# Designing a nanobody against Rpo5

The target is DNA-directed RNA polymerase subunit Rpo5 from Candidatus Parvarchaeota.

Target sequence: MDIDIFANRLSPKYKILDSNEADSILLRFKCSRSNLPKIRMADPAVIALKANEGDILEITRASKTAGEAVYYRVVIR

Starting nanobody, numbered sequentially rather than by an antibody scheme: QVQLQQSGGGLVQAGGSLRLSCAASGRTSGIGAMGWFRQAPGKEREFVGGIQWSDGSTTYADSVRGRFTISRDDAKATVYLQMNSLKPEDTAVYYCATLLVYREGGSKVLDYIWGQGTQVTVSS

The predicted pose of the binder on its target:
Amino acid sequence: MDIDIFANRLSPKYKILDSNEADSILLRFKCSRSNLPKIRMADPAVIALKANEGDILEITRASKTAGEAVYYRVVIR
Amino acid sequence: QVQLQQSGGGLVQAGGSLRLSCAASGRTSGIGAMGWFRQAPGKEREFVGGIQWSDGSTTYADSVRGRFTISRDDAKATVYLQMNSLKPEDTAVYYCATLLVYREGGSKVLDYIWGQGTQVTVSS
């Protein structure tokens, strides 16, 4: 586990989506995995989760005004 | 799962010292890093310092570098924060934390696990 992730005061919560959840997100955004923002296999969070290439991560960050902001990234390479 | 139990803290005069402890229990084999955050009234929680479990390397916030030292006891899964040359600005609730992979339902999640917090008050 990389200490740099730990030290980040805004470290988000990461979740690997299952296949149904991933399909739902792609349908909602009307896009393919290639159209999503990317995160690399070498990323410390991807390594910690042992995520695979092609996995979609749901990334939740605390928002100052509205509670939470949710983002999606696909694992590459 | 993992639970964190904190001890130490209290009231001390400026220039004084305190030592905080944080003991992990439960499934501790997955701990990658442990350390401390602090939160003063009206402020966001901020990183203080931490230790990477694999090699013992430490990282500190600039505001505490040279004054605070983190050490560990691997056998007890315990991390310590030695706080020296304390200033009134160090007054806060101190939280021990670990960053852990766990499951919510069937999905893998990476998130923090937090201790209960301990008050440190530095009088001028």

All structures and outcomes here are computed, and experiments might show something different.

## Variant 1

We begin with valine in place of Leu99, a CDR3 residue lying against the target's Met1, Ile5 and Phe6. The prediction is enhanced binding. Valine keeps the same partners, so a compact hydrophobic side chain apparently suffices. This variant becomes the parent sequence, the best design so far, which changes only when a variant improves on it.

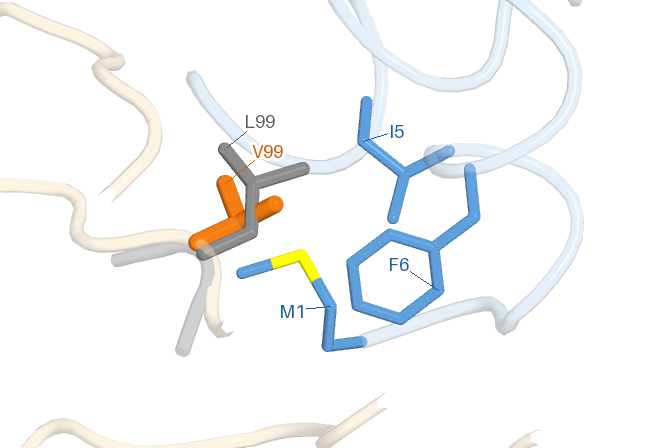
Valine in place of Leu99 beside target Met1, Ile5 and Phe6, with the old side chain gray, the new one orange and target residues blue. Here and below, any dashes link polar atoms that lie close in one sampled model; the description keeps to bonds found in a majority of the models.

## Variant 2

Valine replaces Ala33 in CDR1, which touches target Met1 and Phe6, and glutamate replaces Asp111 in CDR3, which touches target Lys13. Predicted engagement improves on the parent sequence. Val33 also reaches target Ile3, while Glu111 stays against Lys13. Fuller hydrophobic packing may explain the gain, though neither substitution is isolated. Both are carried forward.

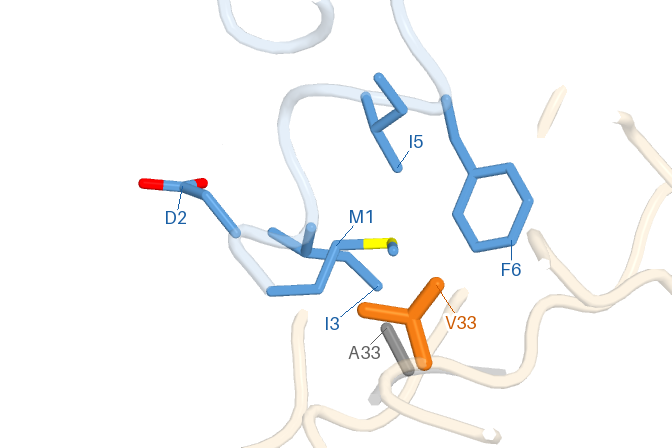
Valine in place of Ala33, near target Met1, Ile3 and Phe6.

## Variant 3

Proline replaces Gly35 in CDR1, which grazes target Phe6. Histidine replaces Tyr112 in CDR3, which contacts target Ile5, Phe6, Ser11 and Pro12. Carrying both, the binder is expected to bind far worse than the parent sequence. Both new residues contact Phe6, but binder Phe47 loses it and Gln52 loses its hydrogen bond to the target's Ile3 backbone. Proline may distort the surface holding this helix.

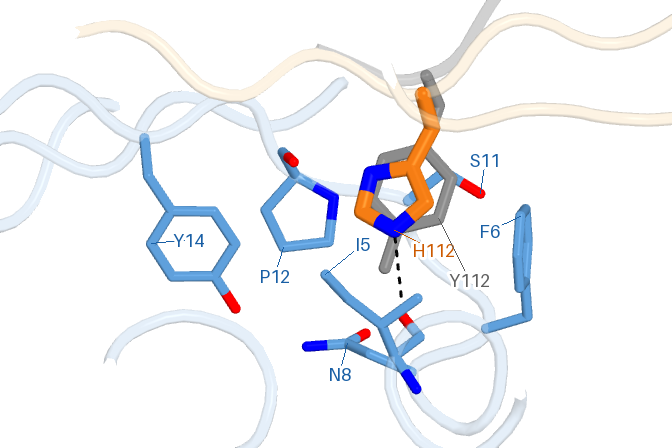
Histidine in place of Tyr112, near target Ile5, Phe6, Ser11 and Pro12.

## Variant 4

Here we examine lysine in place of Val109, a CDR3 residue resting against target Lys13 and Lys15. Modelled binding is greatly diminished, and no reliable complex emerges. A positive charge between these lysines is probably repelled.

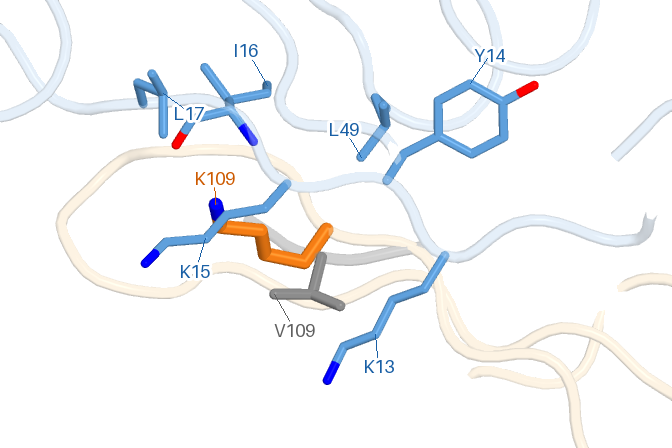
Lysine in place of Val109, overlaid on the parent pose near target Lys13 and Lys15.

## Variant 5

Next comes phenylalanine in place of Glu111, the neighbor of target Lys13. The prediction is sharply reduced binding. The nanobody docks differently, with Phe111 against target Ala7. Exchanging an acid for an aromatic ring beside a lysine may undermine the original arrangement.

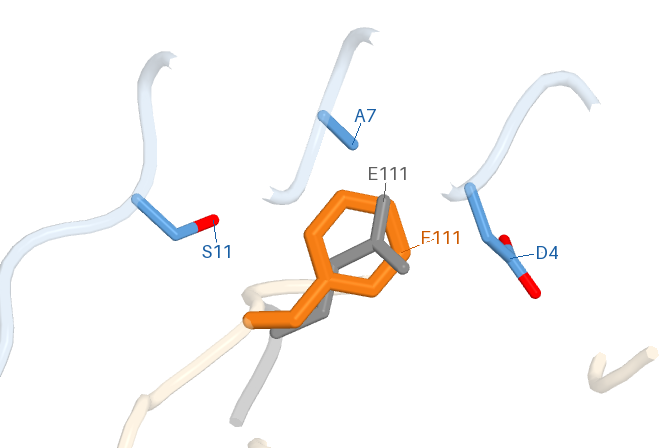
Phenylalanine in place of Glu111 near target Asp4, Ala7 and Ser11, with the parent overlaid on the variant's pose.

## Variant 6

Leucine replaces both Gly35, at the edge of target Phe6, and Val101, a CDR3 residue touching target Ala48 and Leu49. Computed engagement falls far below that of the parent sequence. Leu101 keeps only Leu49, and binder Val33, Phe37 and Phe47 all lose Phe6. Bulk at position 35 may push that ring away.

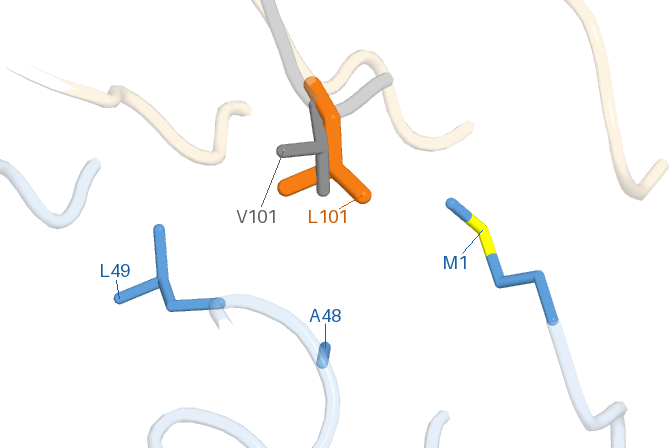
Leucine in place of Val101, near target Met1, Ala48 and Leu49.

## Variant 7

Methionine replaces Val33, which meets target Met1, Ile3 and Phe6, and valine replaces Ile51 in CDR2, which brushes Ile3. This binder is predicted to bind worse than the parent sequence. Met33 keeps its partners, but Val51 has no stable contact and binder Gln52 loses its hydrogen bond to Ile3. Either substitution could shift the fit.

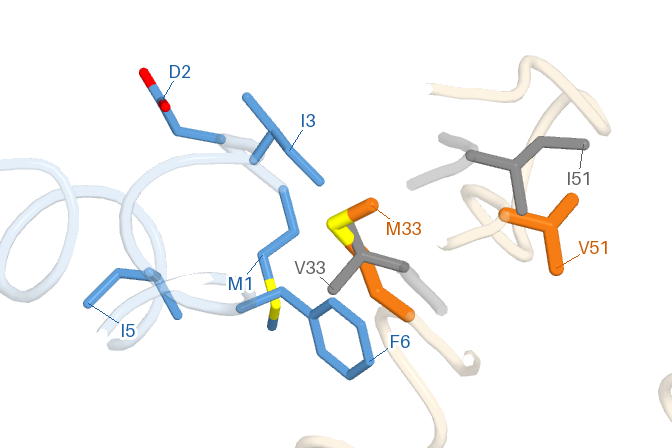
Methionine in place of Val33 and valine in place of Ile51, near target Met1, Ile3 and Phe6.

## Variant 8

Consider alanine in place of Gly32, a CDR1 residue skimming target Met1, and serine in place of Val99, which contacts target Met1, Ile5 and Phe6. Predicted binding is much diminished. Ala32 makes no lasting contact, and Ser99 only grazes Phe6. A small polar group probably leaves this hydrophobic patch poorly covered.

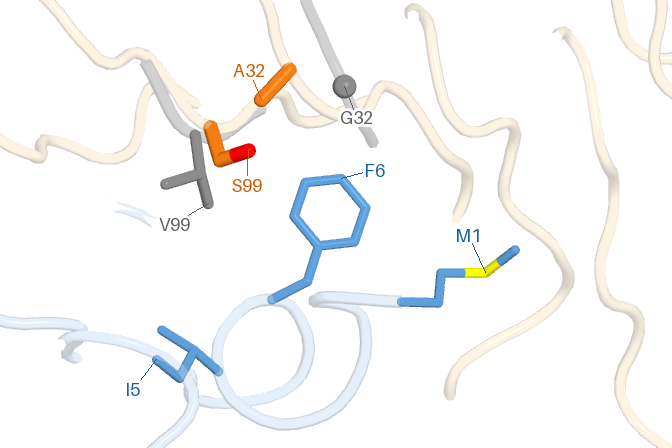
Serine in place of Val99 and alanine in place of Gly32, near target Met1, Ile5 and Phe6.

## Variant 9

Tryptophan replaces Thr59 in CDR2, and valine replaces Tyr102 in CDR3. The old residues lightly touch target Ile3 and Lys13, respectively. The prediction is a large loss of binding, with no dependable pose. Such marginal contacts do not explain the result.

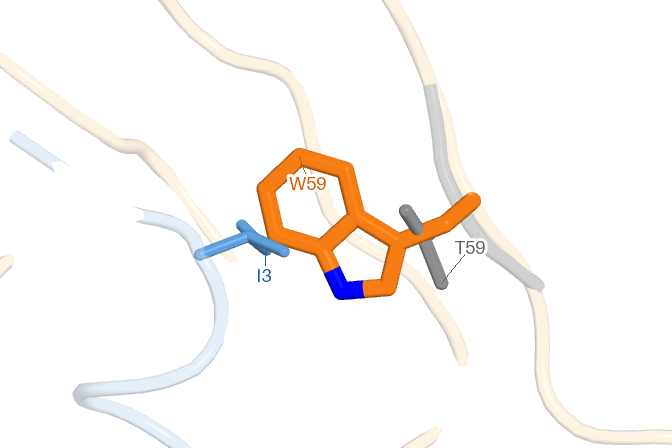
Tryptophan in place of Thr59, overlaid on the parent pose near target Ile3.

## Variant 10

Alanine returns in place of Val33, beside target Met1, Ile3 and Phe6. Valine replaces Leu110 in CDR3, which sits against target Tyr14, Ala45 and Leu49 and pairs with the Tyr14 backbone. Modelled engagement is far poorer than for the parent sequence, and the placement is uncertain. Earlier designs dock with Ala33, so suspicion falls on the shorter reach of Val110.

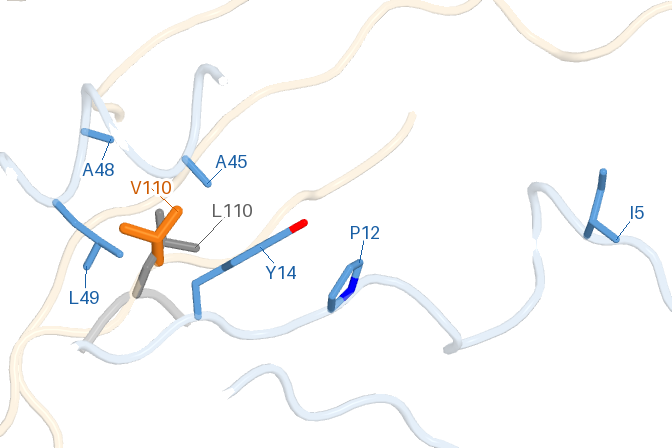
Valine in place of Leu110, near target Tyr14, Ala45 and Leu49.

## Variant 11

Asparagine replaces Ser107, a CDR3 residue against target Lys15. Glutamine replaces Tyr112, which touches target Ile5, Phe6, Ser11 and Pro12 and hydrogen-bonds to the Ile5 backbone. With both, the binder is expected to bind better than the parent sequence.

Asn107 adds hydrogen bonds to target Glu21 and the Ile16 backbone. Gln112 gives up the tyrosine's helix contacts but pairs backbone to backbone with Pro12, and it joins binder Val99 and Leu110 against target Leu10. The CDR3 loop may therefore be better secured at both positions, though the credit cannot be divided. Both substitutions enter the parent sequence.

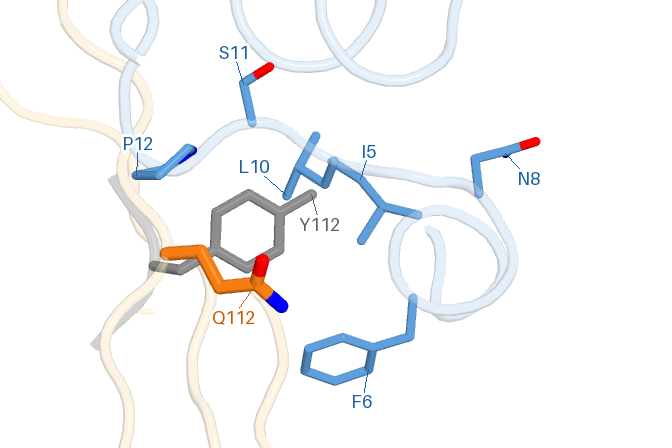
Glutamine in place of Tyr112, near target Phe6, Leu10 and Pro12.

## Variant 12

Now take serine in place of Asn107, which hydrogen-bonds to target Ile16 and Glu21, and leucine in place of Val109, between target Lys13 and Lys15. Computed binding is greatly diminished. Those hydrogen bonds disappear, Leu109 keeps only Lys15, and binder Glu104 loses its salt bridge to Lys13. Valine's preference for extended backbone may matter along this target strand.

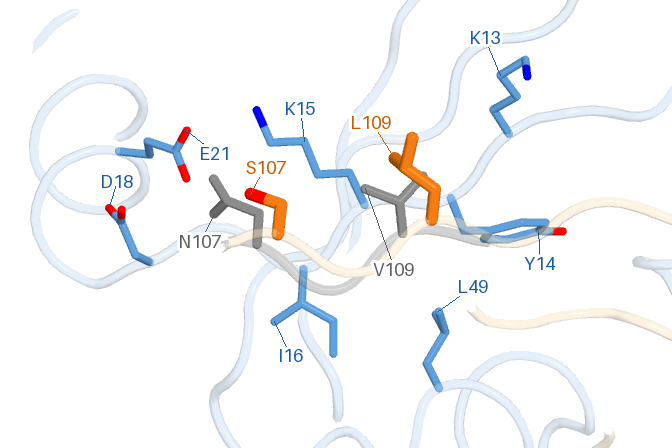
Serine in place of Asn107 and leucine in place of Val109, near target Lys13, Lys15, Ile16 and Glu21.

## Variant 13

Isoleucine replaces Lys108 in CDR3, which hydrogen-bonds to the backbones of target Ile16 and Leu49. Leucine replaces Gln112, beside target Leu10 and Pro12. The prediction is severely reduced binding, without a trustworthy pose. Removing lysine's polar tip may cost the bond to Leu49, though Leu112 could also be responsible.

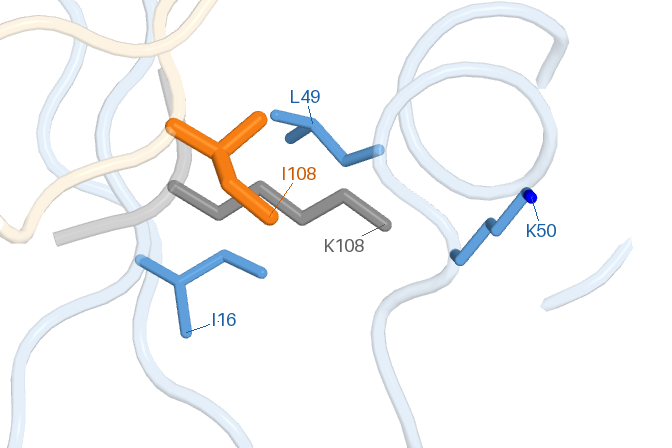
Isoleucine in place of Lys108, near target Ile16, Leu49 and Lys50.

## Variant 14

Asparagine replaces both Met34 in CDR1, which brushes target Ile3 and Phe6, and Leu110, nestled among target Leu10, Tyr14, Ala45 and Leu49. Predicted engagement drops far below that of the parent sequence, and no convincing complex forms. An amide probably suits this hydrophobic pocket poorly. Met34 typically points into a nanobody's core, so folding may suffer too.

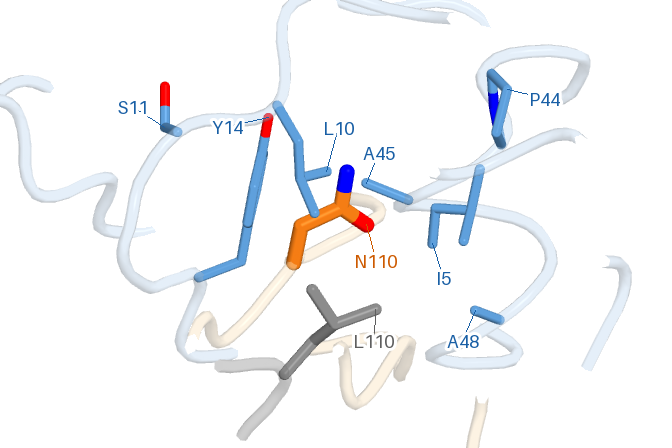
Asparagine in place of Leu110, overlaid on the parent pose near target Leu10, Tyr14 and Ala45.

## Variant 15

Threonine replaces Asn107, the partner of target Lys15, Ile16 and Glu21, and aspartate replaces Glu111, now only lightly touching target Pro12 and Lys13. This binder is modelled as binding far worse than the parent sequence. Thr107 keeps the Ile16 hydrogen bond and meets target Asp18, but loses Lys15 and Glu21. Asp111 rests against Lys13, while binder Gln52 loses packing with target Asp2 and Ile3. These losses may together loosen the interface.

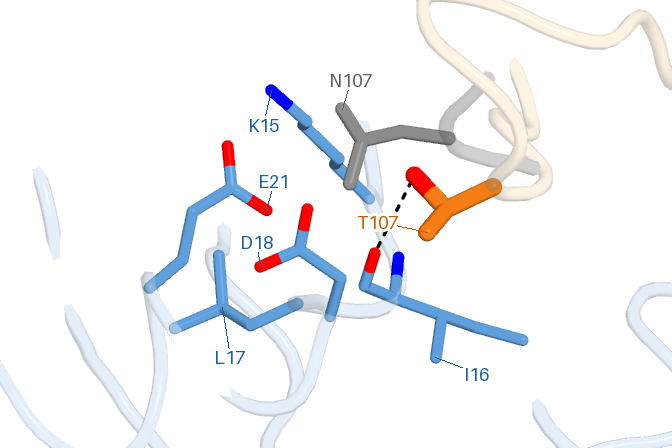
Threonine in place of Asn107, near target Lys15, Ile16, Asp18 and Glu21.

## Variant 16

We turn to phenylalanine in place of Gly32, at the edge of target Met1, and glycine in place of Val33, against target Met1, Ile3 and Phe6. Expected binding is strongly diminished. Phe32 reaches target Ala48, but Gly33 scarcely meets Phe6, and binder Val99 loses target Met1 and Leu10. The added ring apparently cannot make up for the lost packing.

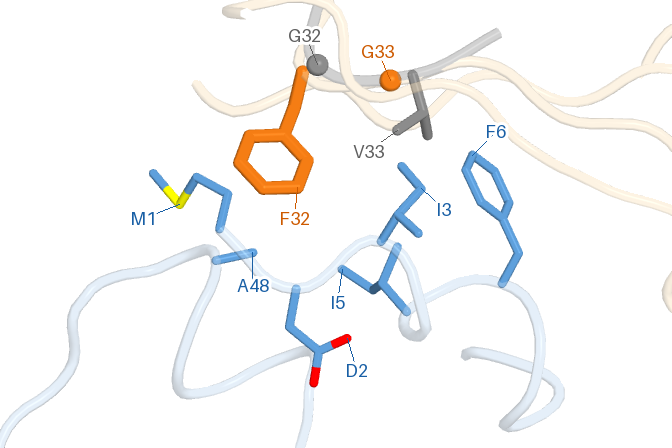
Glycine in place of Val33 and phenylalanine in place of Gly32, near target Met1, Ile3, Phe6 and Ala48.

## Variant 17

Isoleucine replaces Val33 and tyrosine replaces Val99, where both valines touch target Met1 and Phe6. The prediction is much weaker binding. Both new residues keep their partners, and Ile33 adds target Ile5, yet binder Gln52 loses its hold on target Asp2 and Ile3. The extra bulk may displace the target's N-terminus.

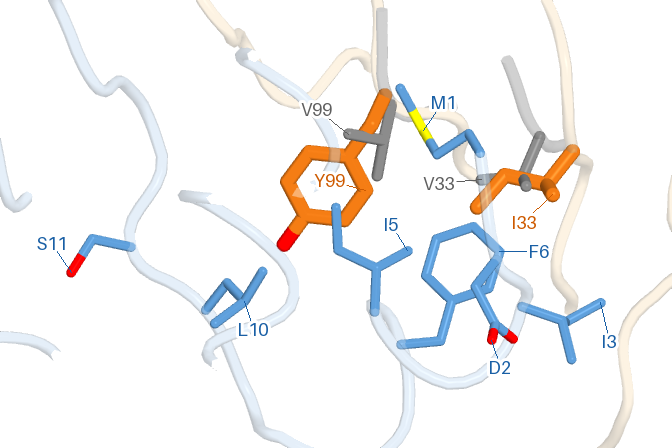
Isoleucine in place of Val33 and tyrosine in place of Val99, near target Met1, Ile3, Ile5 and Phe6.

## Variant 18

Serine replaces both Gly35, which grazes target Phe6, and Ala97 in CDR3, which packs against it. Computed engagement is far below that of the parent sequence, with no credible placement. Hydroxyl groups may be costly to bury beside this ring.

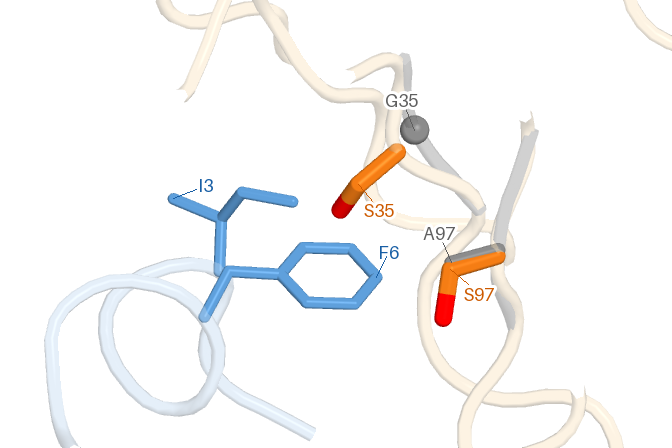
Serine in place of Ala97 and Gly35, overlaid on the parent pose near target Ile3 and Phe6.

## Variant 19

Serine replaces Asn107, which hydrogen-bonds to target Ile16 and Glu21, and valine replaces Leu110, against target Leu10, Tyr14, Ala45 and Leu49. Carrying these, the binder is predicted to bind far worse than the parent sequence. Ser107 keeps both hydrogen bonds this time. Val110 retains Leu49 and its backbone pairing with Tyr14 and gains target Ala48, but no longer packs against Leu10, Tyr14 or Ala45. An underfilled pocket is the likelier cause.

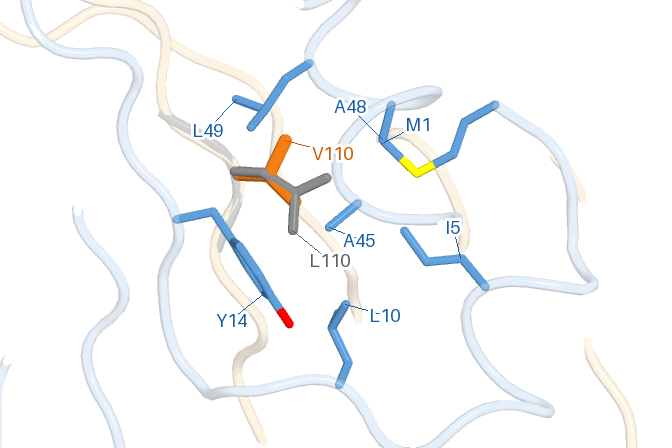
Valine in place of Leu110, near target Leu10, Tyr14, Ala45, Ala48 and Leu49.

## The resulting design

The best design is variant 11, which differs from the start by Val33, Val99, Asn107, Glu111 and Gln112. It is predicted to bind far better than the starting nanobody, with a confidently modelled interface.

Final sequence: QVQLQQSGGGLVQAGGSLRLSCAASGRTSGIGVMGWFRQAPGKEREFVGGIQWSDGSTTYADSVRGRFTISRDDAKATVYLQMNSLKPEDTAVYYCATVLVYREGGNKVLEQIWGQGTQVTVSS

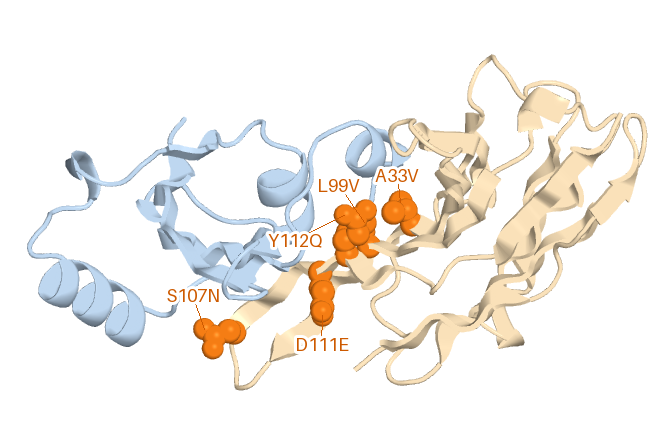
The final complex, with the target pale blue, the binder pale orange and side chains that differ from the start as orange spheres.

## What this target wants

Around the target's Met1, Ile3, Ile5 and Phe6, the predictions favor compact hydrophobic packing. Binder Val33 and Val99 provide it, with Ala97 and framework Phe37 and Phe47 against Phe6, and Gln52 bonded to the Ile3 backbone. Position 35 is best left as glycine.

Along the target's Pro12 to Ile16, the predictions favor backbone pairing through binder Lys108, Leu110 and Gln112. Leu110 fills the neighboring hydrophobic pocket, Val109 lies between the target's lysines, Glu104 pairs with target Lys13, and Asn107 reaches target Glu21.

Single substitutions argue against lysine at binder position 109 and phenylalanine at 111. Paired substitutions, which give less certain evidence, argue against crowding or adding polar groups around target Phe6, and against a shorter or polar side chain at binder position 110.